Mutating a minibinder against UPF0178 protein EL26_14940

The target is UPF0178 protein EL26_14940 from Tumebacillus.

Target sequence: MTLQIWIDGDGCPRGAVQFTLEEGERRGLDVWLVTNVHHEQQAQNRLVVDGHAQAVDLAILNRLKAGDVVITQDIGLAAMVLGRRGYALHPNGTEYDSGSMPLLLEMRESAAKHRRGGGRTRGPKKRSNEDQEKFQSCLAGVLDKIGGYE

Starting binder sequence: DLRELKKRKFKEFREKLNKVIEDYEKKEESGEADEEIYEKFNEALDEVMDEALEFYSKYKKKLQ

This is the structural model for those sequences.
């Protein structure tokens, strides 16, 4: 069985999308770009969903198989991916860890209680070249590790 | 050991987040919380969550 890569295209930087598409092709892995808008970047597999709030999350979760990799900045989606025995990576070059998810979810809930919009947040920083380099190294490293398993 | 480090950092991040919230709540209570202070509060919250995410990502790589 070959793992698939899912990109939560809602808010994912173009450089992360492009690198993931290229890396998947290099490795012979299917990459799905899931978005509620059309991207300029062409993907081998693209799923455009309705624009309602959790449409992208639901589309990914309904199709996800154990061992798949998801690129997302949404802690909630990441937690659900890890609960389904997938791998989750943030576009800033960090891999979500199942042992830390209770803390991160608790922190998100506490922050949301004190935010006027109920938890919708901007990222704290604009994406840098360093963020892109970290992402590239993170994704390649995860795929190298997983790819040792058949 | 690594398990104890992970537990200690878990507590530290929770306390750091709570401190950010407490500091903002004091400014709300005193009537000092304006729009600029609210935005700085949101930034501080995001920074704590990013620090936690980055720590646990590095911790996971160290075990590889």

All structures and mutation effects described here are computed, not measured in an experiment.

Introduced into the starting binder, Glu25Tyr + Asp46Arg is a large setback for predicted binding. In the parent sequence, meaning the best design so far, Glu25 on the first helix hydrogen-bonds to target His114, and Asp46 on the second forms a salt bridge with target Arg115. The mutant cannot be placed reliably on the target, but an arginine facing another arginine plausibly turns attraction into repulsion. Neither mutation is kept.

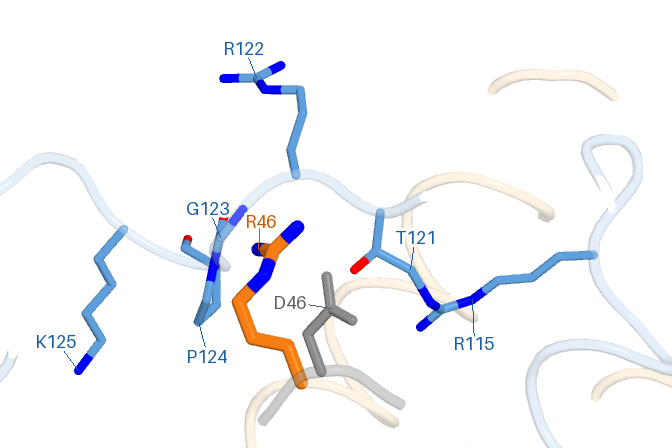
Asp46Arg overlaid on the parent pose near target Arg115 and Arg122, with the old side chain in gray, the new one in orange and target residues in blue. These views use one predicted model apiece and draw its polar contacts as dashes; the discussion ignores those that don't recur across predictions.

In the second step, Leu53Pro + Lys61His leaves the design a much weaker predicted binder. Binder Leu53 rests against target His90, Thr94 and Tyr96, while binder Lys61 has no lasting contact. The mutant's position is uncertain. Proline lacks the backbone amide hydrogen that a helix relies on, so it may distort the second helix. The parent sequence stays.

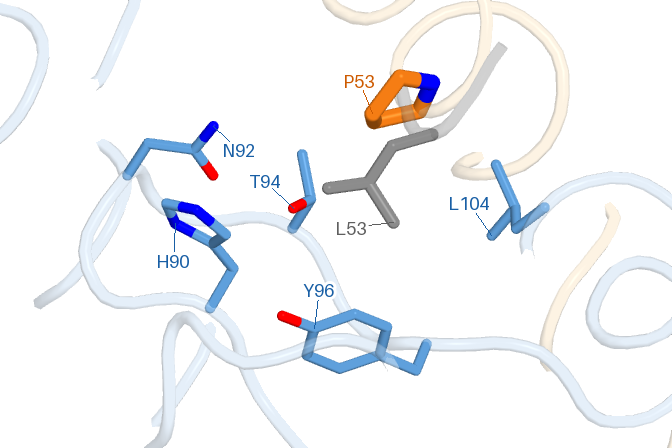
Leu53Pro overlaid on the parent pose, with target His90, Thr94 and Tyr96.

If Tyr38Arg + Asp46Glu is made, binding is expected to be poorer. Binder Tyr38 lies against target Arg116 and hydrogen-bonds to its backbone, whereas the new arginine only grazes it. Glu46 keeps the binder's negative charge but is one carbon longer, and it contacts target Arg122 instead of pairing with Arg115. The binder also loses the links from Glu35 to target Arg116 and from Asn42 to target Arg115. A new hydrogen bond from binder Gln64 to target Lys145 apparently cannot compensate, and the pair is dropped.

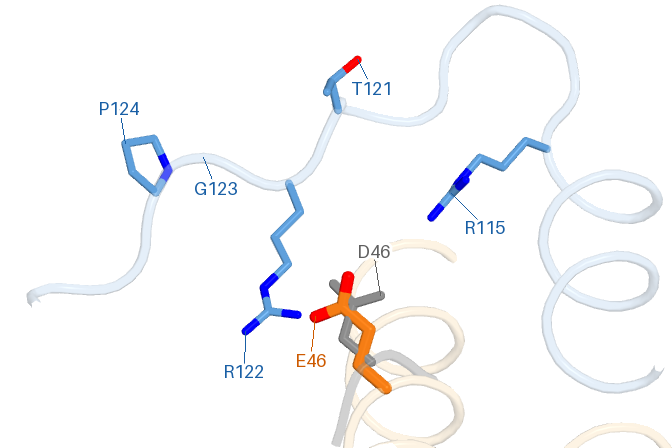
Asp46Glu with target Arg115, Thr121 and Arg122.

The Tyr24Phe + Lys60Ala mutant looks like a step backward in the prediction. Binder Tyr24 only brushes target Arg116, but binder Lys60 forms a salt bridge with target Glu95 and lies against Asp97. Alanine has neither the charge nor the reach for that role. With no dependable model of the mutant complex, the missing tyrosine hydroxyl remains a suspect too, and both mutations are discarded.

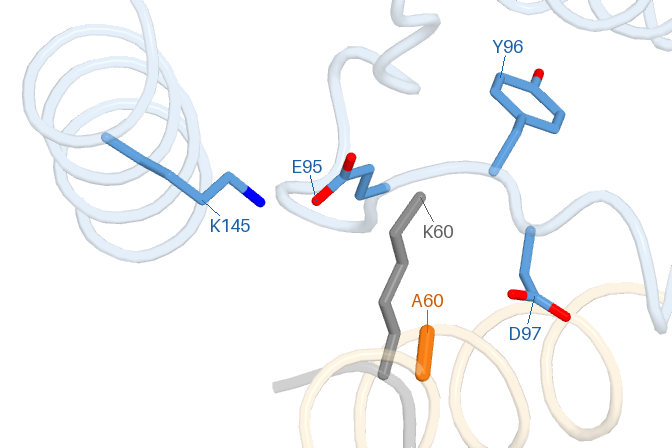
Lys60Ala with target Glu95, Tyr96 and Asp97.

As for Tyr38Asp + Leu53Phe, this mutant is predicted to bind more loosely, and its placement is unresolved. Aspartate is probably too short to reproduce the contacts of binder Tyr38 with target Arg116. A rigid phenylalanine ring may also fit less well than leucine against target His90, Thr94 and Tyr96. The parent sequence is unchanged.

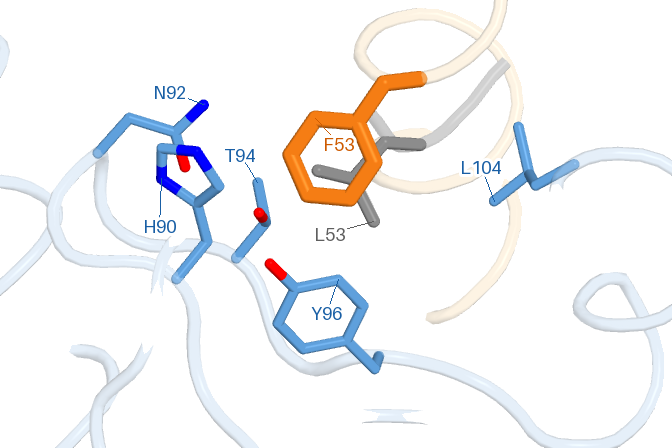
Leu53Phe with target His90, Thr94, Tyr96 and Leu104.

Introduced in the sixth step, Phe10Arg + Ile21Asp is a setback for computed binding. On the binder's first helix, Phe10 covers target Leu103 and Ile21 meets target His114. No trustworthy arrangement emerges for the mutant, but both mutations put a charge where a nonpolar side chain was packed, and taking a charge out of water is usually costly. Neither is carried forward.

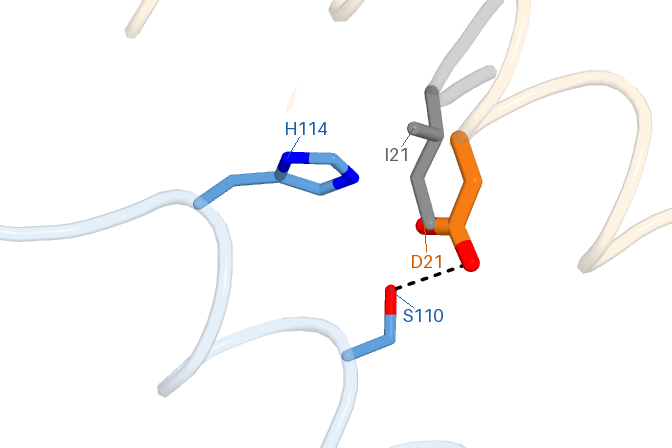
Ile21Asp with target Ser110 and His114.

Ala52Arg + Glu54Asp leaves the binder far weaker in the prediction. The binder's small Ala52 sits against target Met107, and its Glu54 touches target Thr94 while pairing with Lys134. Arginine may be too bulky for the first site and aspartate too short for the second, although the mutant complex is too uncertain to show either. The pair is set aside.

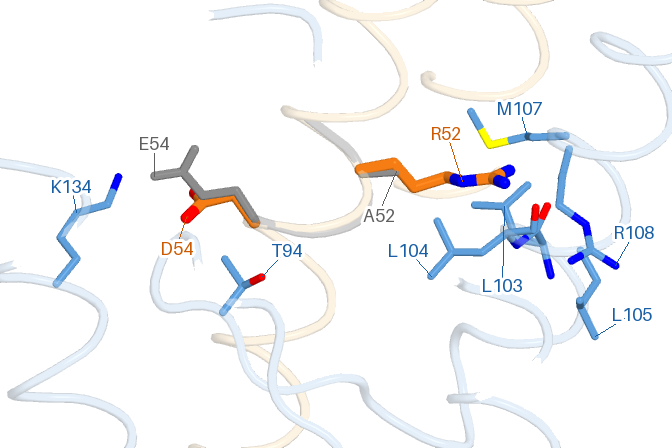
Ala52Arg + Glu54Asp overlaid on the parent pose, with target Thr94, Met107 and Lys134.

If Phe41Tyr + Asp46Gln is made, predicted binding is poorer. Binder Phe41 leans on target His114, and tyrosine adds a hydroxyl that needs room and a polar partner. Glutamine removes the charge with which binder Asp46 holds target Arg115. Either could matter, and the mutant has no well-defined placement to help distinguish them. The starting design remains the parent sequence.

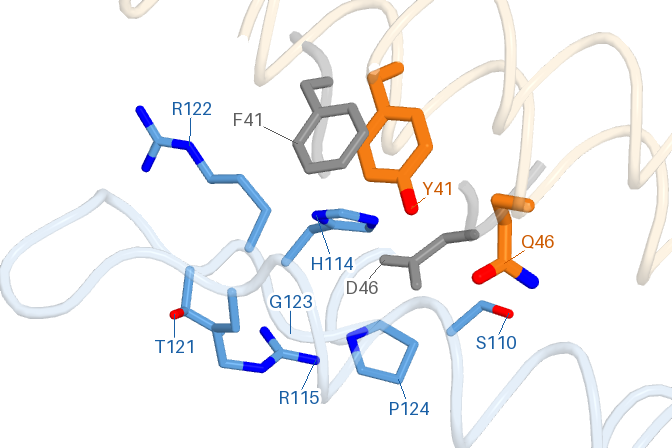
Phe41Tyr + Asp46Gln with target His114, Arg115 and Arg122.

The Glu35Gln + Asn42Leu mutant looks like a loss for modelled binding. In the parent sequence, Glu35 forms a salt bridge with target Arg116 and Asn42 hydrogen-bonds to target Arg115. The new contacts cannot be read with confidence, but glutamine cannot form a salt bridge and a leucine side chain cannot hydrogen-bond, so the hold on both arginines probably suffers. Neither mutation is kept.

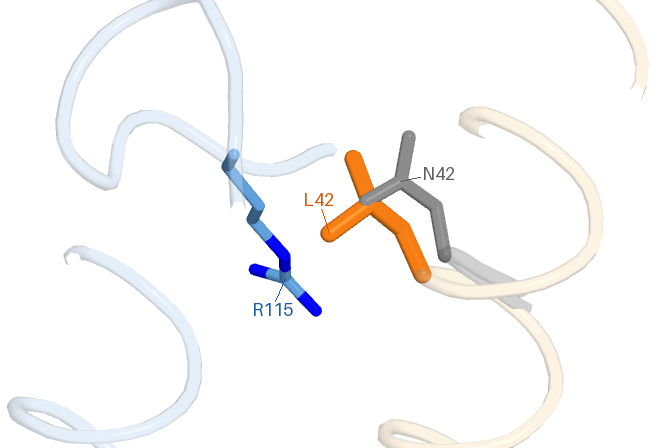
Asn42Leu overlaid on the parent pose beside target Arg115.

Introduced in the tenth step, Leu17Tyr + Leu53Met is a large improvement for predicted binding. Binder Tyr17 retains the leucine's packing against target Met107 and adds a hydrogen bond to that residue's backbone. Binder Met53 still meets target His90 and Thr94, and exchanges Tyr96 for Ile75 and Leu104, suggesting that a flexible, unbranched chain reaches nonpolar surface that leucine misses.

Elsewhere, binder Ile21, Tyr38 and Asp46 gain contacts with target Ser110, Arg115 and Lys125, respectively, while binder Ala52 leaves target Met107 and binder Glu54 leaves target Thr94. The two mutations arrive together, so neither can take sole credit. Both enter the parent sequence.

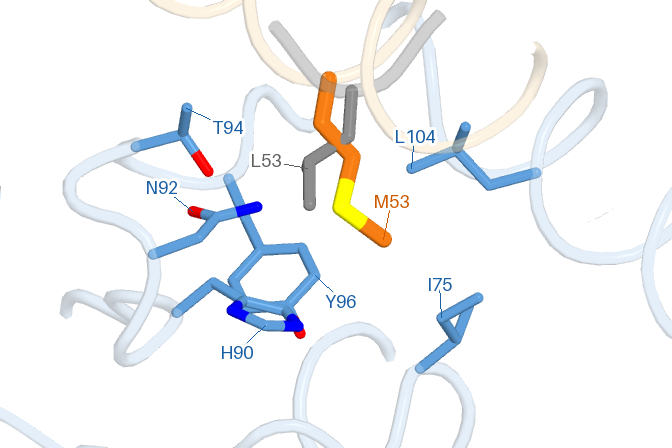
Leu53Met with target Ile75, His90, Thr94, Tyr96 and Leu104.

Glu22Lys + Glu28Ile leaves the design a stronger predicted binder. Binder position 22 has no persistent target contact before or after, and position 28 only skims target His114 with either side chain. The contacts do not explain the gain. Removing two negative charges might help the binder's own helices or its overall charge balance, but that is conjecture. Both mutations join the parent sequence.

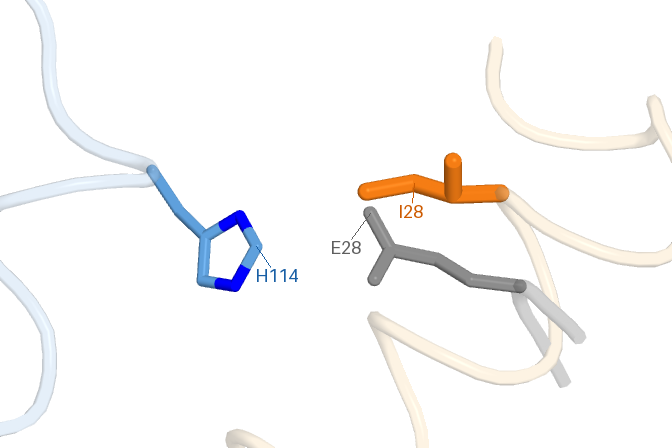
Glu28Ile beside target His114.

If Met49Asn + Lys58Glu is made, binding is expected to be much poorer. Binder Met49 now nestles among target Ile75, Leu104, Met107 and Arg108, whereas the shorter, polar asparagine hardly reaches the first three. Binder position 58 makes no steady contact in either form. Lost nonpolar packing at position 49 is therefore the likelier cause, and the pair is rejected.

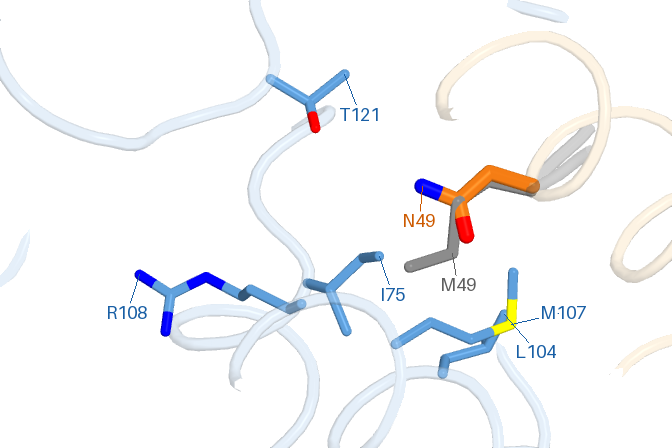
Met49Asn with target Ile75, Leu104, Met107 and Arg108.

The Asp1Ser + Glu35Asp mutant looks like a wash in the prediction. The binder's first residue lies in a loop and does not engage the target either way. Binder Asp35 preserves the salt bridge with target Arg116, which suggests that this site tolerates a shorter side chain as long as the charge remains. The parent sequence is retained.

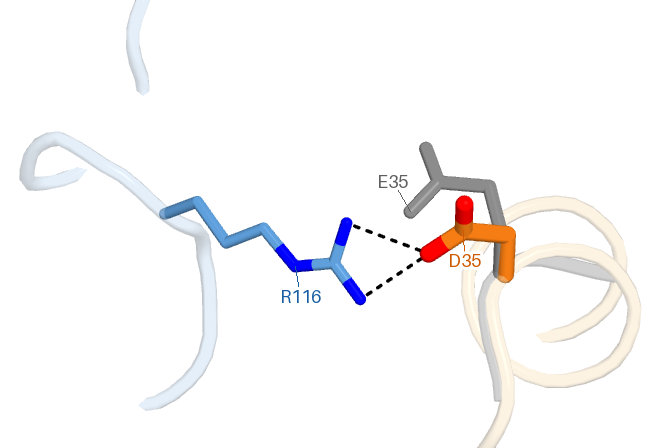
Glu35Asp beside target Arg116, with the parent binder overlaid on the mutant pose.

With Asn42Met + Asp46Glu, the binder is predicted to hold the target more loosely. Its Asn42 and Asp46 both engage target Arg115, through a hydrogen bond and a salt bridge. In the mutant, Met42 only grazes that arginine and Glu46 pairs with target Lys125. Binder Glu35 also switches from target Arg116 to Arg120. The new salt bridges seem a poor substitute for the original network, and the mutations are dropped.

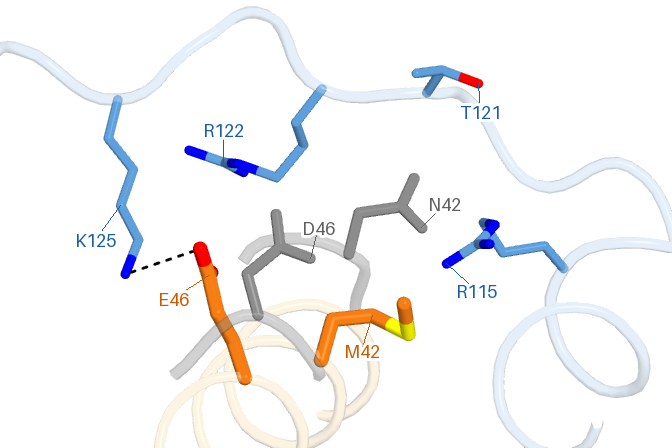
Asn42Met + Asp46Glu with target Arg115, Arg122 and Lys125.

Introduced in the fifteenth step, Glu43Asp + Asp50Leu is a setback for predicted binding. Binder position 43, previously without a partner, gains a salt bridge with target Arg122, which also picks up contacts from binder Asn42 and Asp46. Binder position 50 stays at the fringe of target Asn92. These contacts do not account for the loss, a reminder that extra salt bridges need not make a better design. Neither mutation is kept.

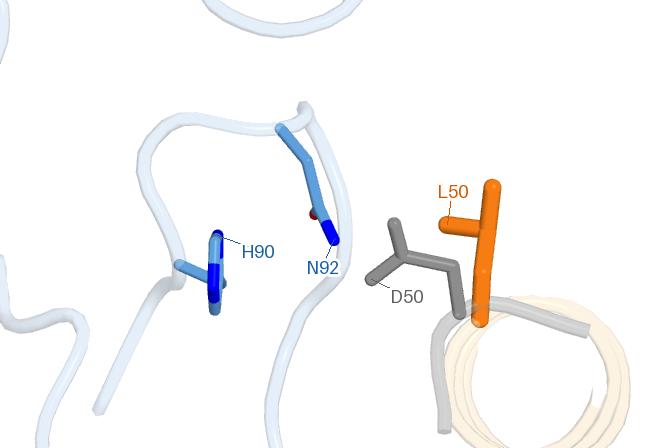
Asp50Leu with target His90 and Asn92.

Tyr24Phe + Met49Ala leaves a much weaker binder in the calculation. In the current parent sequence, Tyr24 rests on target His114 and Met49 fills the space by target Ile75, Leu104, Met107 and Arg108. The mutant finds no convincing position on the target. Alanine would probably leave that space largely empty, though the lost hydroxyl at binder position 24 may contribute. The parent sequence stands.

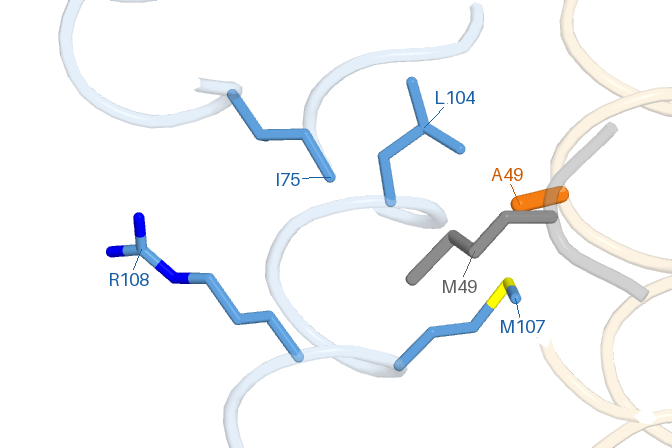
Met49Ala with target Ile75, Leu104, Met107 and Arg108.

If Phe41Leu + Leu45Phe is made, modelled binding is far poorer. Binder Leu41 retains little of the ring's contact with target His114, while the enlarged residue 45 moves from target Arg115 to Ala111 and His114. Binder Tyr17 rearranges its contacts, binder Ile21 loses target Ser110, and binder Glu35 loses its salt bridge with target Arg116. Moving the ring by one helical turn seems to unsettle the wider fit, despite a new salt bridge from binder Lys6 to target Asp97. The swap is discarded.

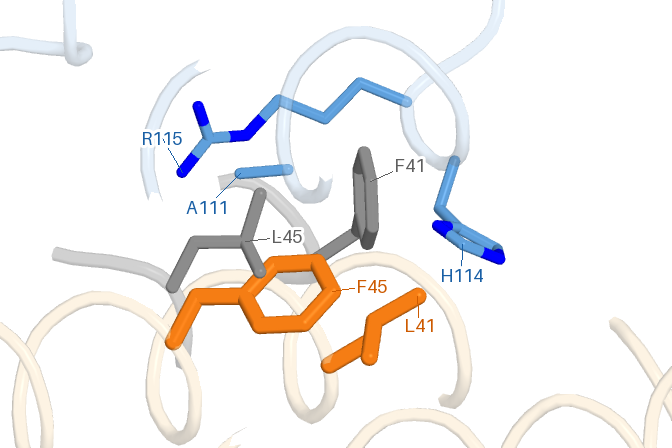
Phe41Leu + Leu45Phe with target Ala111, His114 and Arg115.

The Leu45Met + Met53Trp mutant looks like a long step backward for predicted binding. Binder residue 45 again leaves target Arg115 for Ala111. Binder Trp53 keeps the methionine's contacts with target His90, Thr94 and Leu104 and adds Tyr96, yet binder Tyr17 trades its hydrogen bond to the target Met107 backbone for one to Glu106. The new side chains may be shifting how the helices sit, and neither is adopted.

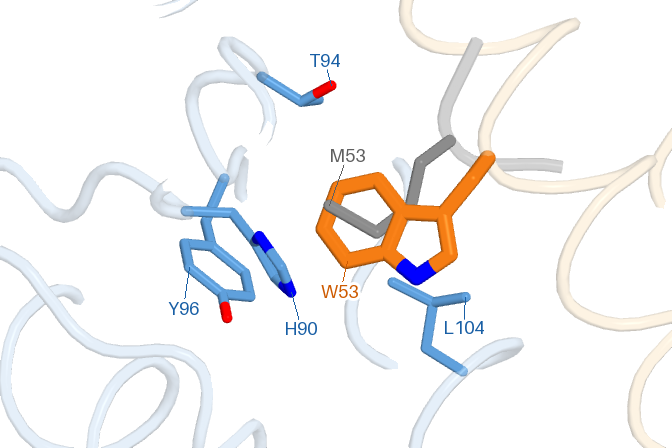
Met53Trp with target His90, Thr94, Tyr96 and Leu104.

As for Phe10Trp + Met49Thr, this mutant is predicted to bind much more loosely. Binder Trp10 stays on target Leu103 but contacts Pro102 in place of Ser100. Binder Thr49 makes only glancing contact with target Ile75, Leu104 and Met107, and no longer reaches Arg108. As with asparagine and alanine, the side chain appears too short to replace methionine, although each was tried alongside another mutation. The parent sequence is kept.

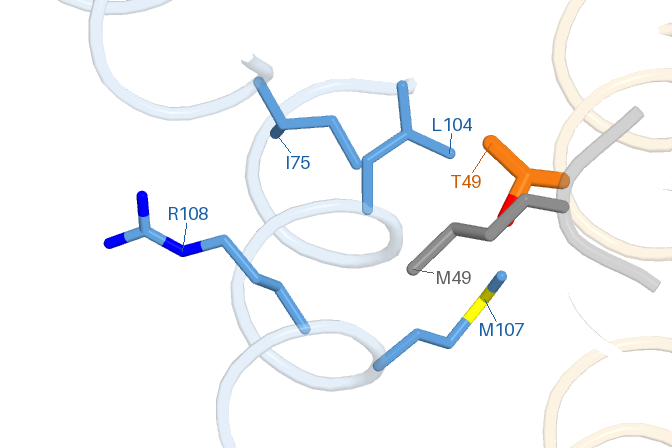
Met49Thr with target Ile75, Leu104, Met107 and Arg108.

The best design overall carries Leu17Tyr + Glu22Lys + Glu28Ile + Leu53Met. It is predicted to bind far better than the starting design, and its interface is modelled with confidence.

Final binder sequence: DLRELKKRKFKEFREKYNKVIKDYEKKIESGEADEEIYEKFNEALDEVMDEAMEFYSKYKKKLQ

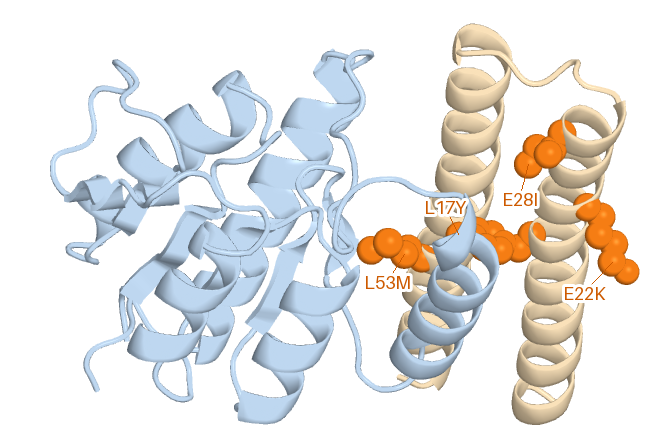
The whole final complex, with the target in pale blue, the binder in pale orange and the side chains from Leu17Tyr + Glu22Lys + Glu28Ile + Leu53Met as orange spheres.

Against this target, the predictions favor long, flexible, nonpolar side chains at binder positions 49 and 53, where two methionines together cover target Ile75, His90, Thr94, Leu104 and Met107. On the first helix, the favored design places Phe10 and Phe13 against target Leu103 and uses Tyr17 both to pack against target Met107 and to hydrogen-bond to its backbone. The benefit of binder Tyr17 and Met53 is seen only as a pair, as is that of Lys22 and Ile28, which have little direct contact with the target.

Around target His114, the predictions favor keeping the binder's aromatic Tyr24 and Phe41 and its acidic Glu25. Target Arg115 is best served by short polar partners, binder Asn42 and Asp46, with Leu45 alongside, and target Arg116 by binder Tyr38 and either acidic residue at position 35. Binder Arg14 and Lys60 supply positive charges for target Glu106 and Asp97. Judging from the paired mutations, the changes to avoid are a short side chain at binder position 49, proline or a large ring at 53, rearranged bulk at 41 and 45, charges at nonpolar contact sites, and anything that breaks the polar network around target Arg115 and Arg116.